Designing a minibinder for a Budvicia aquatica lysozyme inhibitor domain

The target is a C-type lysozyme inhibitor domain-containing protein from Budvicia aquatica, possibly just one domain of it. The site spans several strands, their neighbouring loops and the end of the chain.

Target sequence: MKKILLGFMLCFLSPFVGANDKVIFECVLKAHNEKITLTRNDQVIYVSYSTPEEAKMEEGGRYISLVLGSDLIQQAILGNTSQGFSMYTLKFQSDEMATPHYIDYEWNEGKYSASYYAMNEKADRVNSSDCLPQTIKADGILLSSGIDGVPEMQ

Starting binder, 69 residues: MSVAEHILERALEVIEERSKRNGISEKTADLFKKAMTSAFKQADGNNKLFSEAANAILDAFQEEIKEQQ

In silico complex, binder last:
């Protein structure tokens, strides 16, 4: 039973994630050298997580899915490149997550940076990790218009 | 916990960091930070309205930096 169900899940997930999904954002976090990858397939945004050890395994890492229009996913852009500063923030929370998590992606006078964190109710950042700068890959839309179909943060 | 408060905090940090790096006086930096905080309060939870006002303030701040060069 478990082998059959797992096999079906792997077949459906592997072709979509590996072959056709456009990478919107990706970096390696300093914490545990964990790679996070943000992808989209149609109306679903995927946030994938893998450590170097998980990447060697056929099972891979783990992921969450965020259905546009149903799940909590919101974005905001501050600034623009003509001002010498632009920042993109993505907030998301699936049913499996106790608190919202955030990806910050920033361009500041020619330098890119990004981080991943949660916030507690006091607006303190918790479980924060910076991306290794050289590993940051991002779609150009993030600092201009954001991800199509993701609502603006309230 | 508000996303708008997070964005405000980052904007204030940018003003502070760039002021120190570019020789902007503490008094001038405080004026820009107060303008940003006021824009946040004026927007009253409307993130698009805040972002538009914040971008105008950042434009003015960038011009101030140019004048110090």
């Amino acid at each position: 039973m478990k082998k059959i169900l797992l096999g079906f899940m792997l077949c459906f997930l592997s072709p979509f994630v590996g072959a056709n999904d456009k990478v919107i954002f990706e970096c390696v976090l300093k914490a545990h050298n964990e790679k996070i990858t943000l992808t989209r397939n149609d109306q679903v945004i995927y946030v994938s997580y893998s450590t170097p050890e998980e990447a060697k395994m056929e099972e891979g890492g783990r992921y969450i899915s965020l259905v546009l229009g149903s799940d909590l996913i919101q974005q905001a852009i501050l600034g623009n490149t003509s001002q010498g500063f632009s920042m993109y923030t993505l907030k998301f929370q699936s049913d499996e997550m106790a608190t919202p998590h955030y990806i910050d992606y920033e361009w500041n006078e020619g330098k890119y940076s990004a981080s991943y964190y949660a916030m507690n109710e006091k607006a303190d950042r918790v479980n924060s990790s910076d991306c290794l700068p050289q590993t940051i890959k991002a779609d150009g839309i993030l600092l201009s218009s954001g991800i199509d179909g993701v609502p603006e943060m309230q | 916990m508000s996303v708008a408060e997070h964005i405000l905090e980052r904007a204030l940090e940018v003003i502070e960091e760039r002021s120190k790096r570019n020789g902007i006086s503490e008094k001038t930096a405080d004026l820009f930070k107060k303008a940003m905080t006021s824009a946040f309060k004026q927007a009253d939870g409307n993130n698009k309205l805040f972002s538009e006002a914040a971008n105008a303030i950042l434009d003015a701040f960038q011009e101030e930096i140019k004048e110090q060069q």

All structures here are computed models, and all outcomes are predicted from them, not measured.

The binder meets the target with helices 1 and 3. Each step makes substitutions in the incumbent, the best binder so far, and they are kept only if the prediction improves. Target residues are labelled as such; all others are the binder's.

1. What does Leu58Lys/Asp59Glu do? Both original residues lie in helix 3 against target Gln83, to which Asp59 also hydrogen-bonds. Prediction: The variant is a poorer predicted binder. It cannot be placed on the target with confidence, so any explanation, such as the cost of swapping leucine for a charge, is tentative.

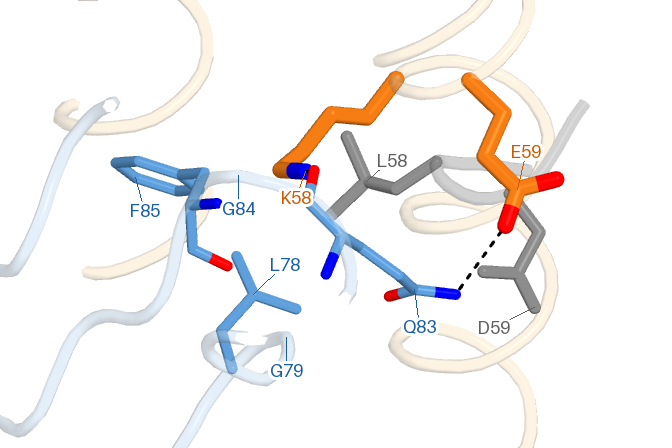
Leu58Lys/Asp59Glu near target Leu78, Gln83 and Phe85, with old side chains gray, new ones orange and target residues blue. Throughout, dashed lines are the polar contacts of just the one model drawn; a bond that most other predictions lack is treated as absent in the text.

2. How does Asp59Thr fare, replacing the aspartate that hydrogen-bonds to target Gln83? Prediction: Predicted binding is about the same, and the incumbent stays. Threonine also makes the hydrogen bond, suggesting that no negative charge is needed here.

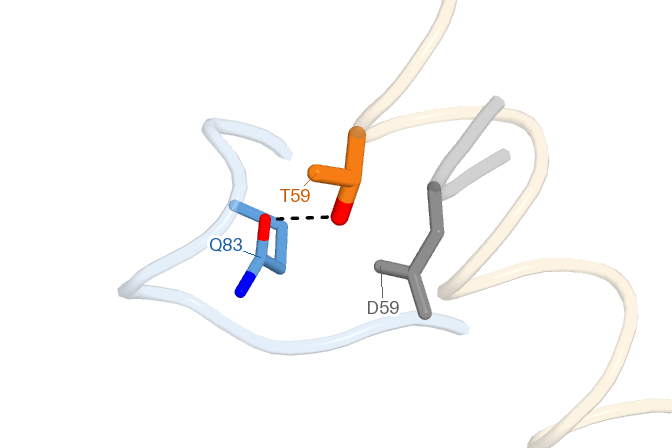
Asp59Thr beside target Gln83.

3. What follows from Ala56Lys/Gln62Phe in helix 3? Ala56 has no stable contact with the target, and Gln62 only grazes target Gln83. Prediction: The pair is predicted to boost binding greatly and is kept. Phe62 rests against target Gln83, while Lys56 finds no lasting partner. Elsewhere, Asn47 gains a backbone hydrogen bond with target Gln154 and Asn55 bonds to the backbone of target Ile77, though hydrogen bonds to target Gln83 are lost. The ring's broad surface is a plausible cause, but this step does not separate the substitutions.

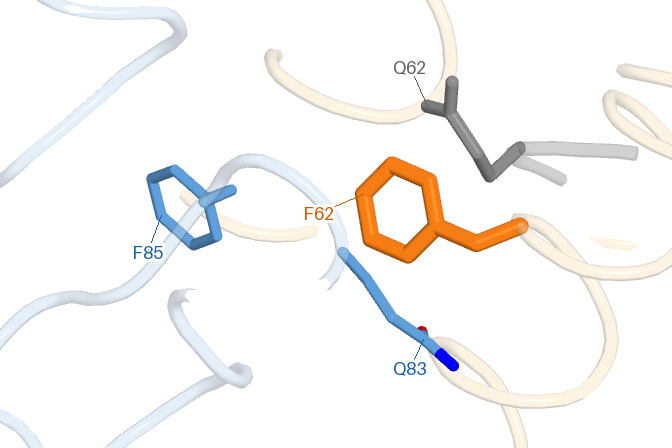
Gln62Phe with target Gln83 and Phe85.

4. What about Asn46Ser/Asp59Ser? Asn46, in a loop, brushes target Gln154, and Asp59 now only brushes target Gln83. Prediction: This is a better predicted binder and becomes the incumbent. Both serines make equally faint contacts, which leaves the gain unexplained.

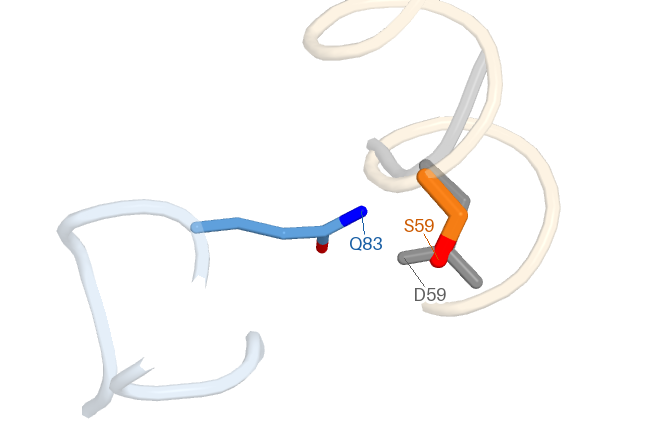
Asp59Ser next to target Gln83.

5. What is the effect of Arg18Asp/Gly45Glu? Arg18, in helix 1, forms a salt bridge with target Glu109 and hydrogen-bonds to target Asn108 and the backbone of target Gly84. The loop residue Gly45 skims target Gln154. Prediction: The pair is predicted to diminish binding sharply. Asp18 loses those bonds and sets a negative charge beside target Glu109. Glu45 has no stable contact, and Asn47 loses its backbone bond to target Gln154. Turning attraction into repulsion probably matters, although the loop change may contribute.

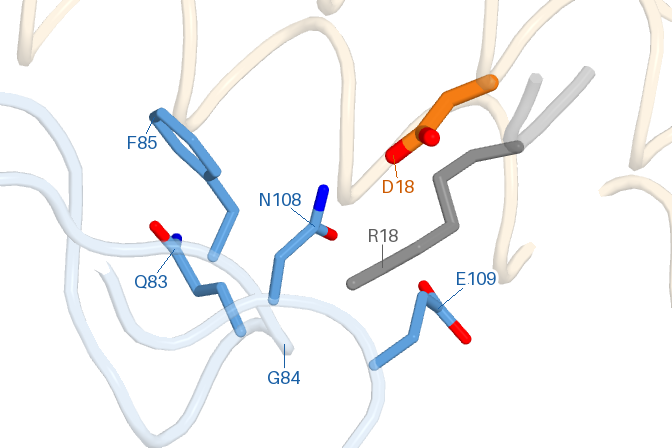
Arg18Asp among target Gly84, Asn108 and Glu109.

6. How does Asn47Arg/Ser59Asn compare? Asn47, early in helix 3, lies against target Met153 and Gln154 and pairs backbones with the latter, while Ser59 grazes target Gln83. Prediction: It is a far poorer predicted binder. Arg47 keeps the packing without the backbone bond, Asn59 packs against target Gln83, and Asn55 loses its bond to target Ile77. The long, charged arginine may unsettle the backbone pairing, but its effect is not isolated.

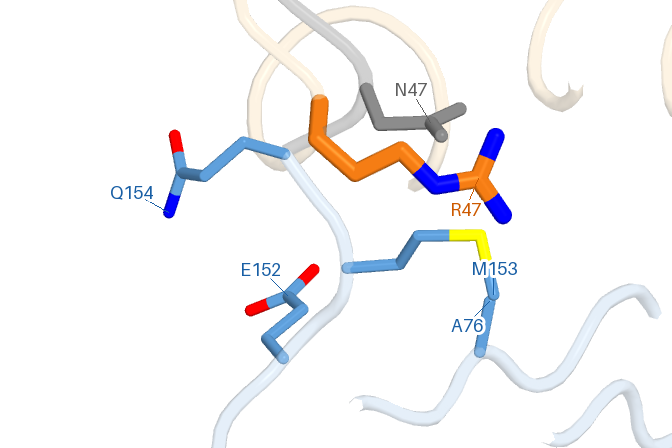
Asn47Arg with target Ala76, Glu152, Met153 and Gln154.

7. What happens with Phe62Asn alone? The incumbent's ring lies against target Gln83 and Phe85. Prediction: This substitution is predicted to diminish binding greatly. Asn62 meets only target Gln83, and in helix 1 both His6 and Arg18 lose hydrogen bonds. Position 62 therefore matters in its own right, perhaps because a ring seats the binder better than a small polar amide does.

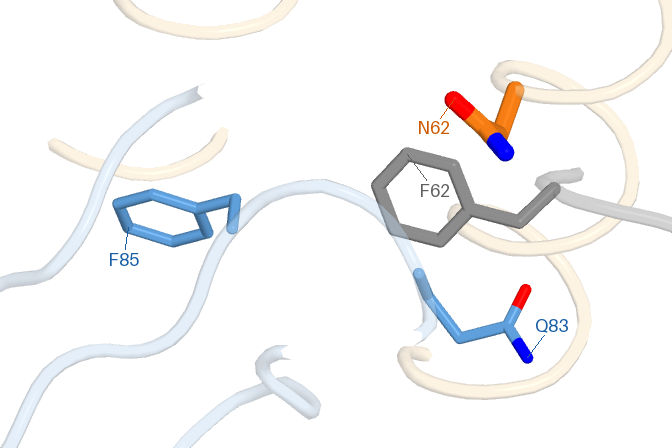
Phe62Asn beside target Gln83 and Phe85.

8. Where does Asn47Ile/Ser59Leu lead? Asn47 contacts target Met153 and Gln154, and Ser59 lightly touches target Gln83. Prediction: Predicted binding is essentially unchanged, so the incumbent stands. Ile47 preserves both the packing and the backbone bond, Ser46 gains a hydrogen bond to the backbone of target Gln154, and Leu59 stays peripheral. Both positions seem to tolerate a nonpolar side chain, though opposing effects could be cancelling.

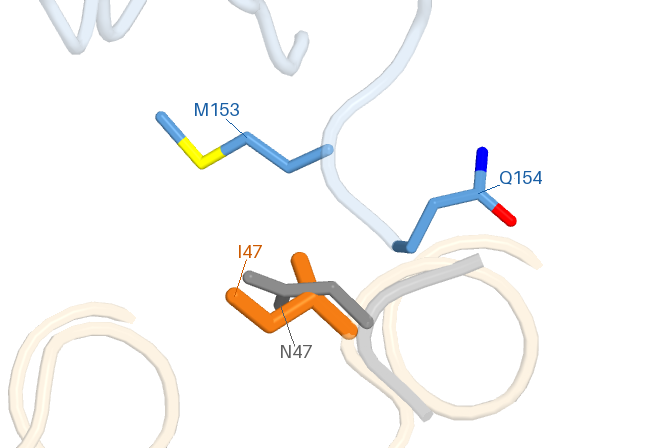
Asn47Ile with target Met153 and Gln154.

9. What does Ile7Gly/Glu17Leu do in helix 1? Ile7 sits against target Leu78, and Glu17 just reaches target Asn108. Prediction: The result is a poorer predicted binder. Gly7 only skims target Leu78 and Met87, and Leu17 makes no lasting contact. Glycine offers no side chain for packing and tends to destabilize helices, either of which could contribute.

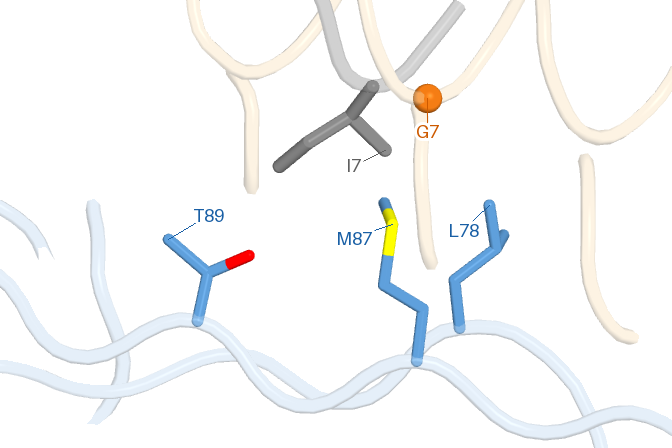
Ile7Gly facing target Leu78, Met87 and Thr89.

10. How does Val14Met/Lys48Ala fare? Val14, in helix 1, rests on target Phe85, and Lys48, in helix 3, lies along target Glu152. Prediction: Together they are predicted to diminish binding severely. Met14 still meets target Phe85, while Ala48 only brushes target Glu152, Met153 and Gln154. Losing lysine's reach and charge near the glutamate may be costly, or methionine may fit less well than the compact valine.

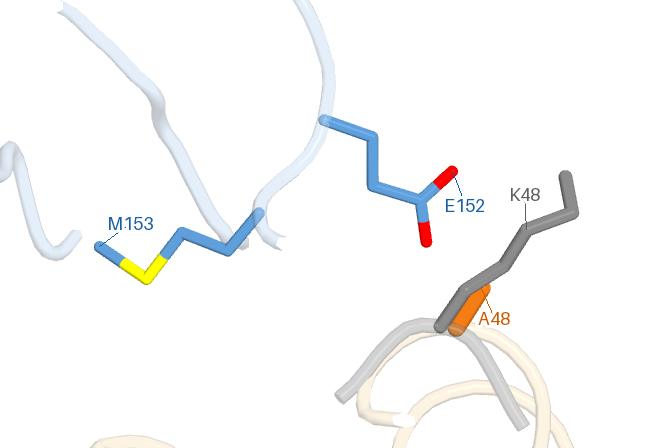
Lys48Ala near target Glu152 and Met153.

11. What comes of Ser2Thr/Ser59Asp? Ser2, ahead of helix 1, grazes target Met119 and Ala123, as Ser59 does target Gln83. Prediction: The pair is predicted to diminish binding. Both new residues stay marginal, and Val3 loses its packing against target Met119. The contacts explain little, but this step and step 4 are both consistent with serine being preferred to aspartate at position 59.

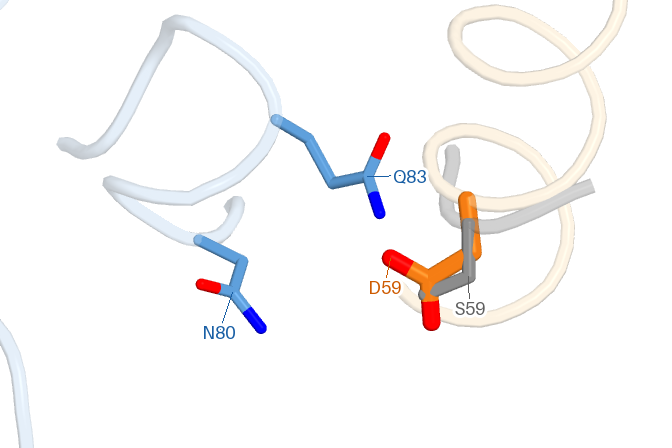
Ser59Asp with target Asn80 and Gln83.

12. What about Ser2Thr/Ile7Tyr? Ser2 is in slight contact with target Met119 and Ala123, and Ile7 packs only against target Leu78. Prediction: The variant is a better predicted binder, and both substitutions carry forward. Tyr7 spreads across target Ala76, Leu78, Met87 and Thr89, hydrogen-bonding to the backbones of target Ala76 and Thr89 and to the latter's side chain. Thr2 remains at the margin. Since Ser2Thr also appears in step 11, tyrosine is the likelier cause, with a ring to cover nonpolar strand surface and a hydroxyl for nearby polar groups.

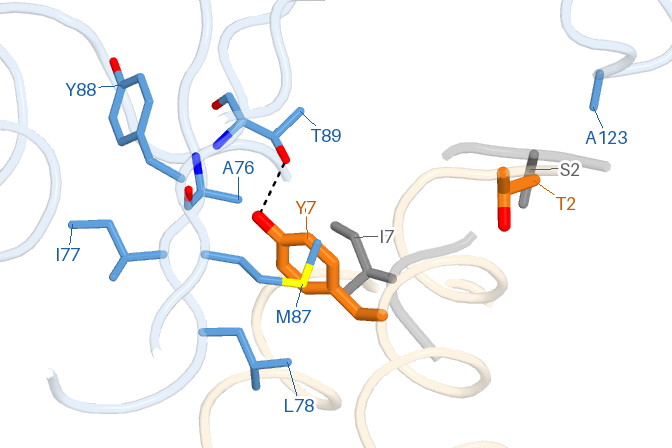
Ser2Thr/Ile7Tyr with target Ala76, Leu78, Met87, Thr89 and Ala123.

13. How does Leu58Tyr/Ser59Ala compare? In this incumbent, Leu58 nestles against target Leu78 and Phe85, and Ser59 hydrogen-bonds to target Gln83. Prediction: A much poorer predicted binder results. Tyr58 keeps target Phe85 but loses target Leu78, Ala59 cannot make the side-chain hydrogen bond, and Lys48 no longer packs against target Glu152. Tyrosine may be the wrong shape for this patch, although the missing serine could also count.

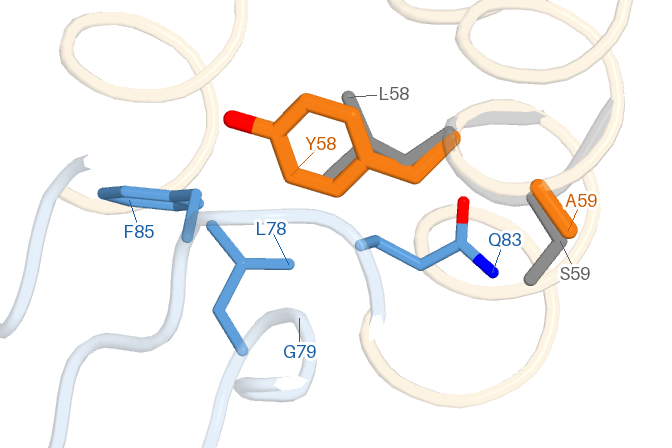
Leu58Tyr/Ser59Ala near target Leu78, Gln83 and Phe85.

14. What is the effect of Leu58Met/Phe62Trp? Leu58 contacts target Leu78 and Phe85, and Phe62 contacts target Gln83 and Phe85. Prediction: These substitutions are predicted to diminish binding greatly. Met58 has no stable contact, while Trp62 packs against and hydrogen-bonds to target Gln83 but leaves target Phe85. The lost leucine packing may be the larger cost, which would mean that shape matters here as well as hydrophobicity.

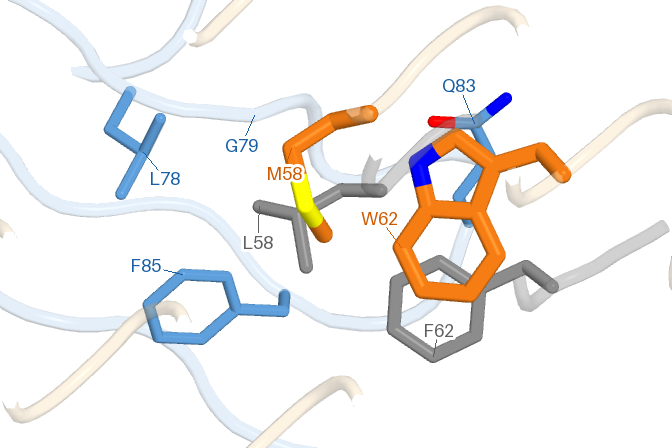
Leu58Met/Phe62Trp with target Leu78, Gln83 and Phe85.

15. What follows from Tyr7Met/Arg18Val? Tyr7 covers target Ala76, Leu78, Met87 and Thr89, and Arg18 bonds to target Gly84, Asn108 and Glu109. Prediction: This is a far poorer predicted binder. Met7 retains much of the packing but loses target Thr89 and the hydrogen bonds, and Val18 hardly reaches target Glu109. Nonpolar contact apparently cannot replace the polar interactions, though the loss cannot be divided between the two sites.

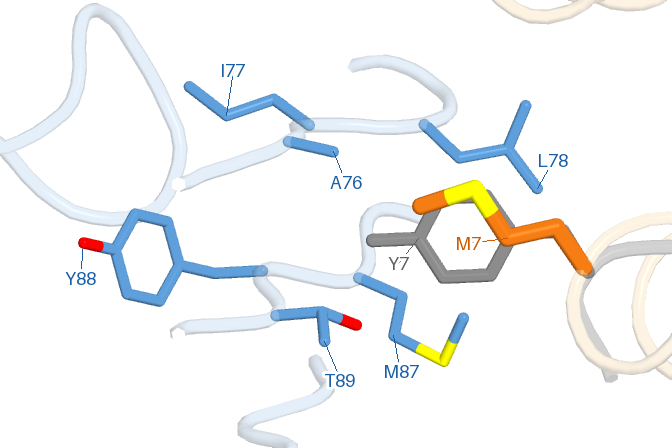
Tyr7Met facing target Ala76, Leu78, Met87 and Thr89.

16. What does Asn47Val do alone? Asn47 lies against target Met153 and shares a backbone hydrogen bond with target Gln154. Prediction: It is predicted to boost binding and is kept. Val47 holds both contacts, and Lys48 gains a salt bridge with target Glu152. Meanwhile Tyr7 loses its bond to the backbone of target Thr89, and Phe62 its packing against target Phe85. A compact nonpolar side chain probably suits the neighbouring target methionine while leaving the backbone pairing intact.

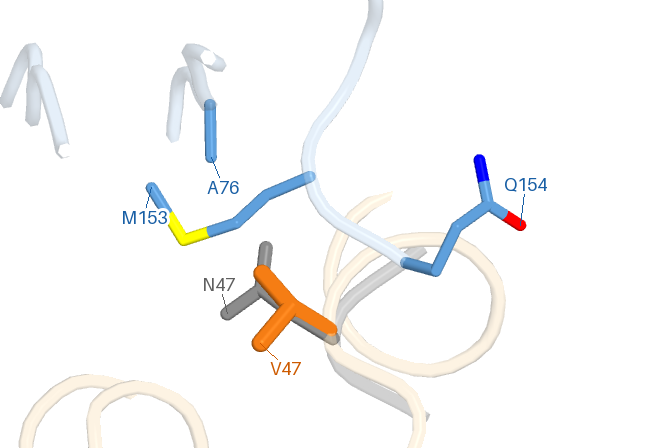
Asn47Val with target Ala76, Met153 and Gln154.

The best design overall carries Ser2Thr/Ile7Tyr/Asn46Ser/Asn47Val/Ala56Lys/Asp59Ser/Gln62Phe. It is a far better predicted binder than the starting design, and its interface is modelled with confidence.

Final binder: MTVAEHYLERALEVIEERSKRNGISEKTADLFKKAMTSAFKQADGSVKLFSEAANKILSAFFEEIKEQQ

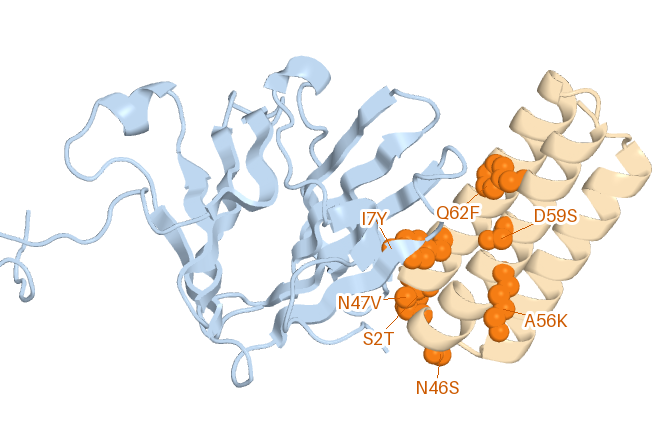
The whole final complex, with the target pale blue, the binder pale orange and side chains that differ from the start as orange spheres.

What does this target want from a binder? On helix 1, the predictions favor tyrosine at position 7, combining packing against target Leu78 and Met87 with hydrogen bonds to target Ala76 and Thr89. They also favor keeping Arg18 opposite target Glu109 and Val14 on target Phe85, though these are only varied alongside other positions. Arg10 and Arg21, never varied, add salt bridges to target Glu106 and Glu109 respectively.

On helix 3, the predictions favor valine at position 47 with its backbone paired to target Gln154, Lys48 beside target Glu152, Leu58 against target Leu78 and Phe85, and phenylalanine at position 62 against target Gln83. Position 59 appears more forgiving, and a small, neutral serine serves well. The clearest thing to avoid is a small polar residue such as asparagine at position 62. On the less certain evidence of paired substitutions, the predictions also disfavor glycine or methionine at 7, an acidic or short nonpolar residue at 18, arginine at 47, alanine at 48, and lysine, tyrosine or methionine at 58.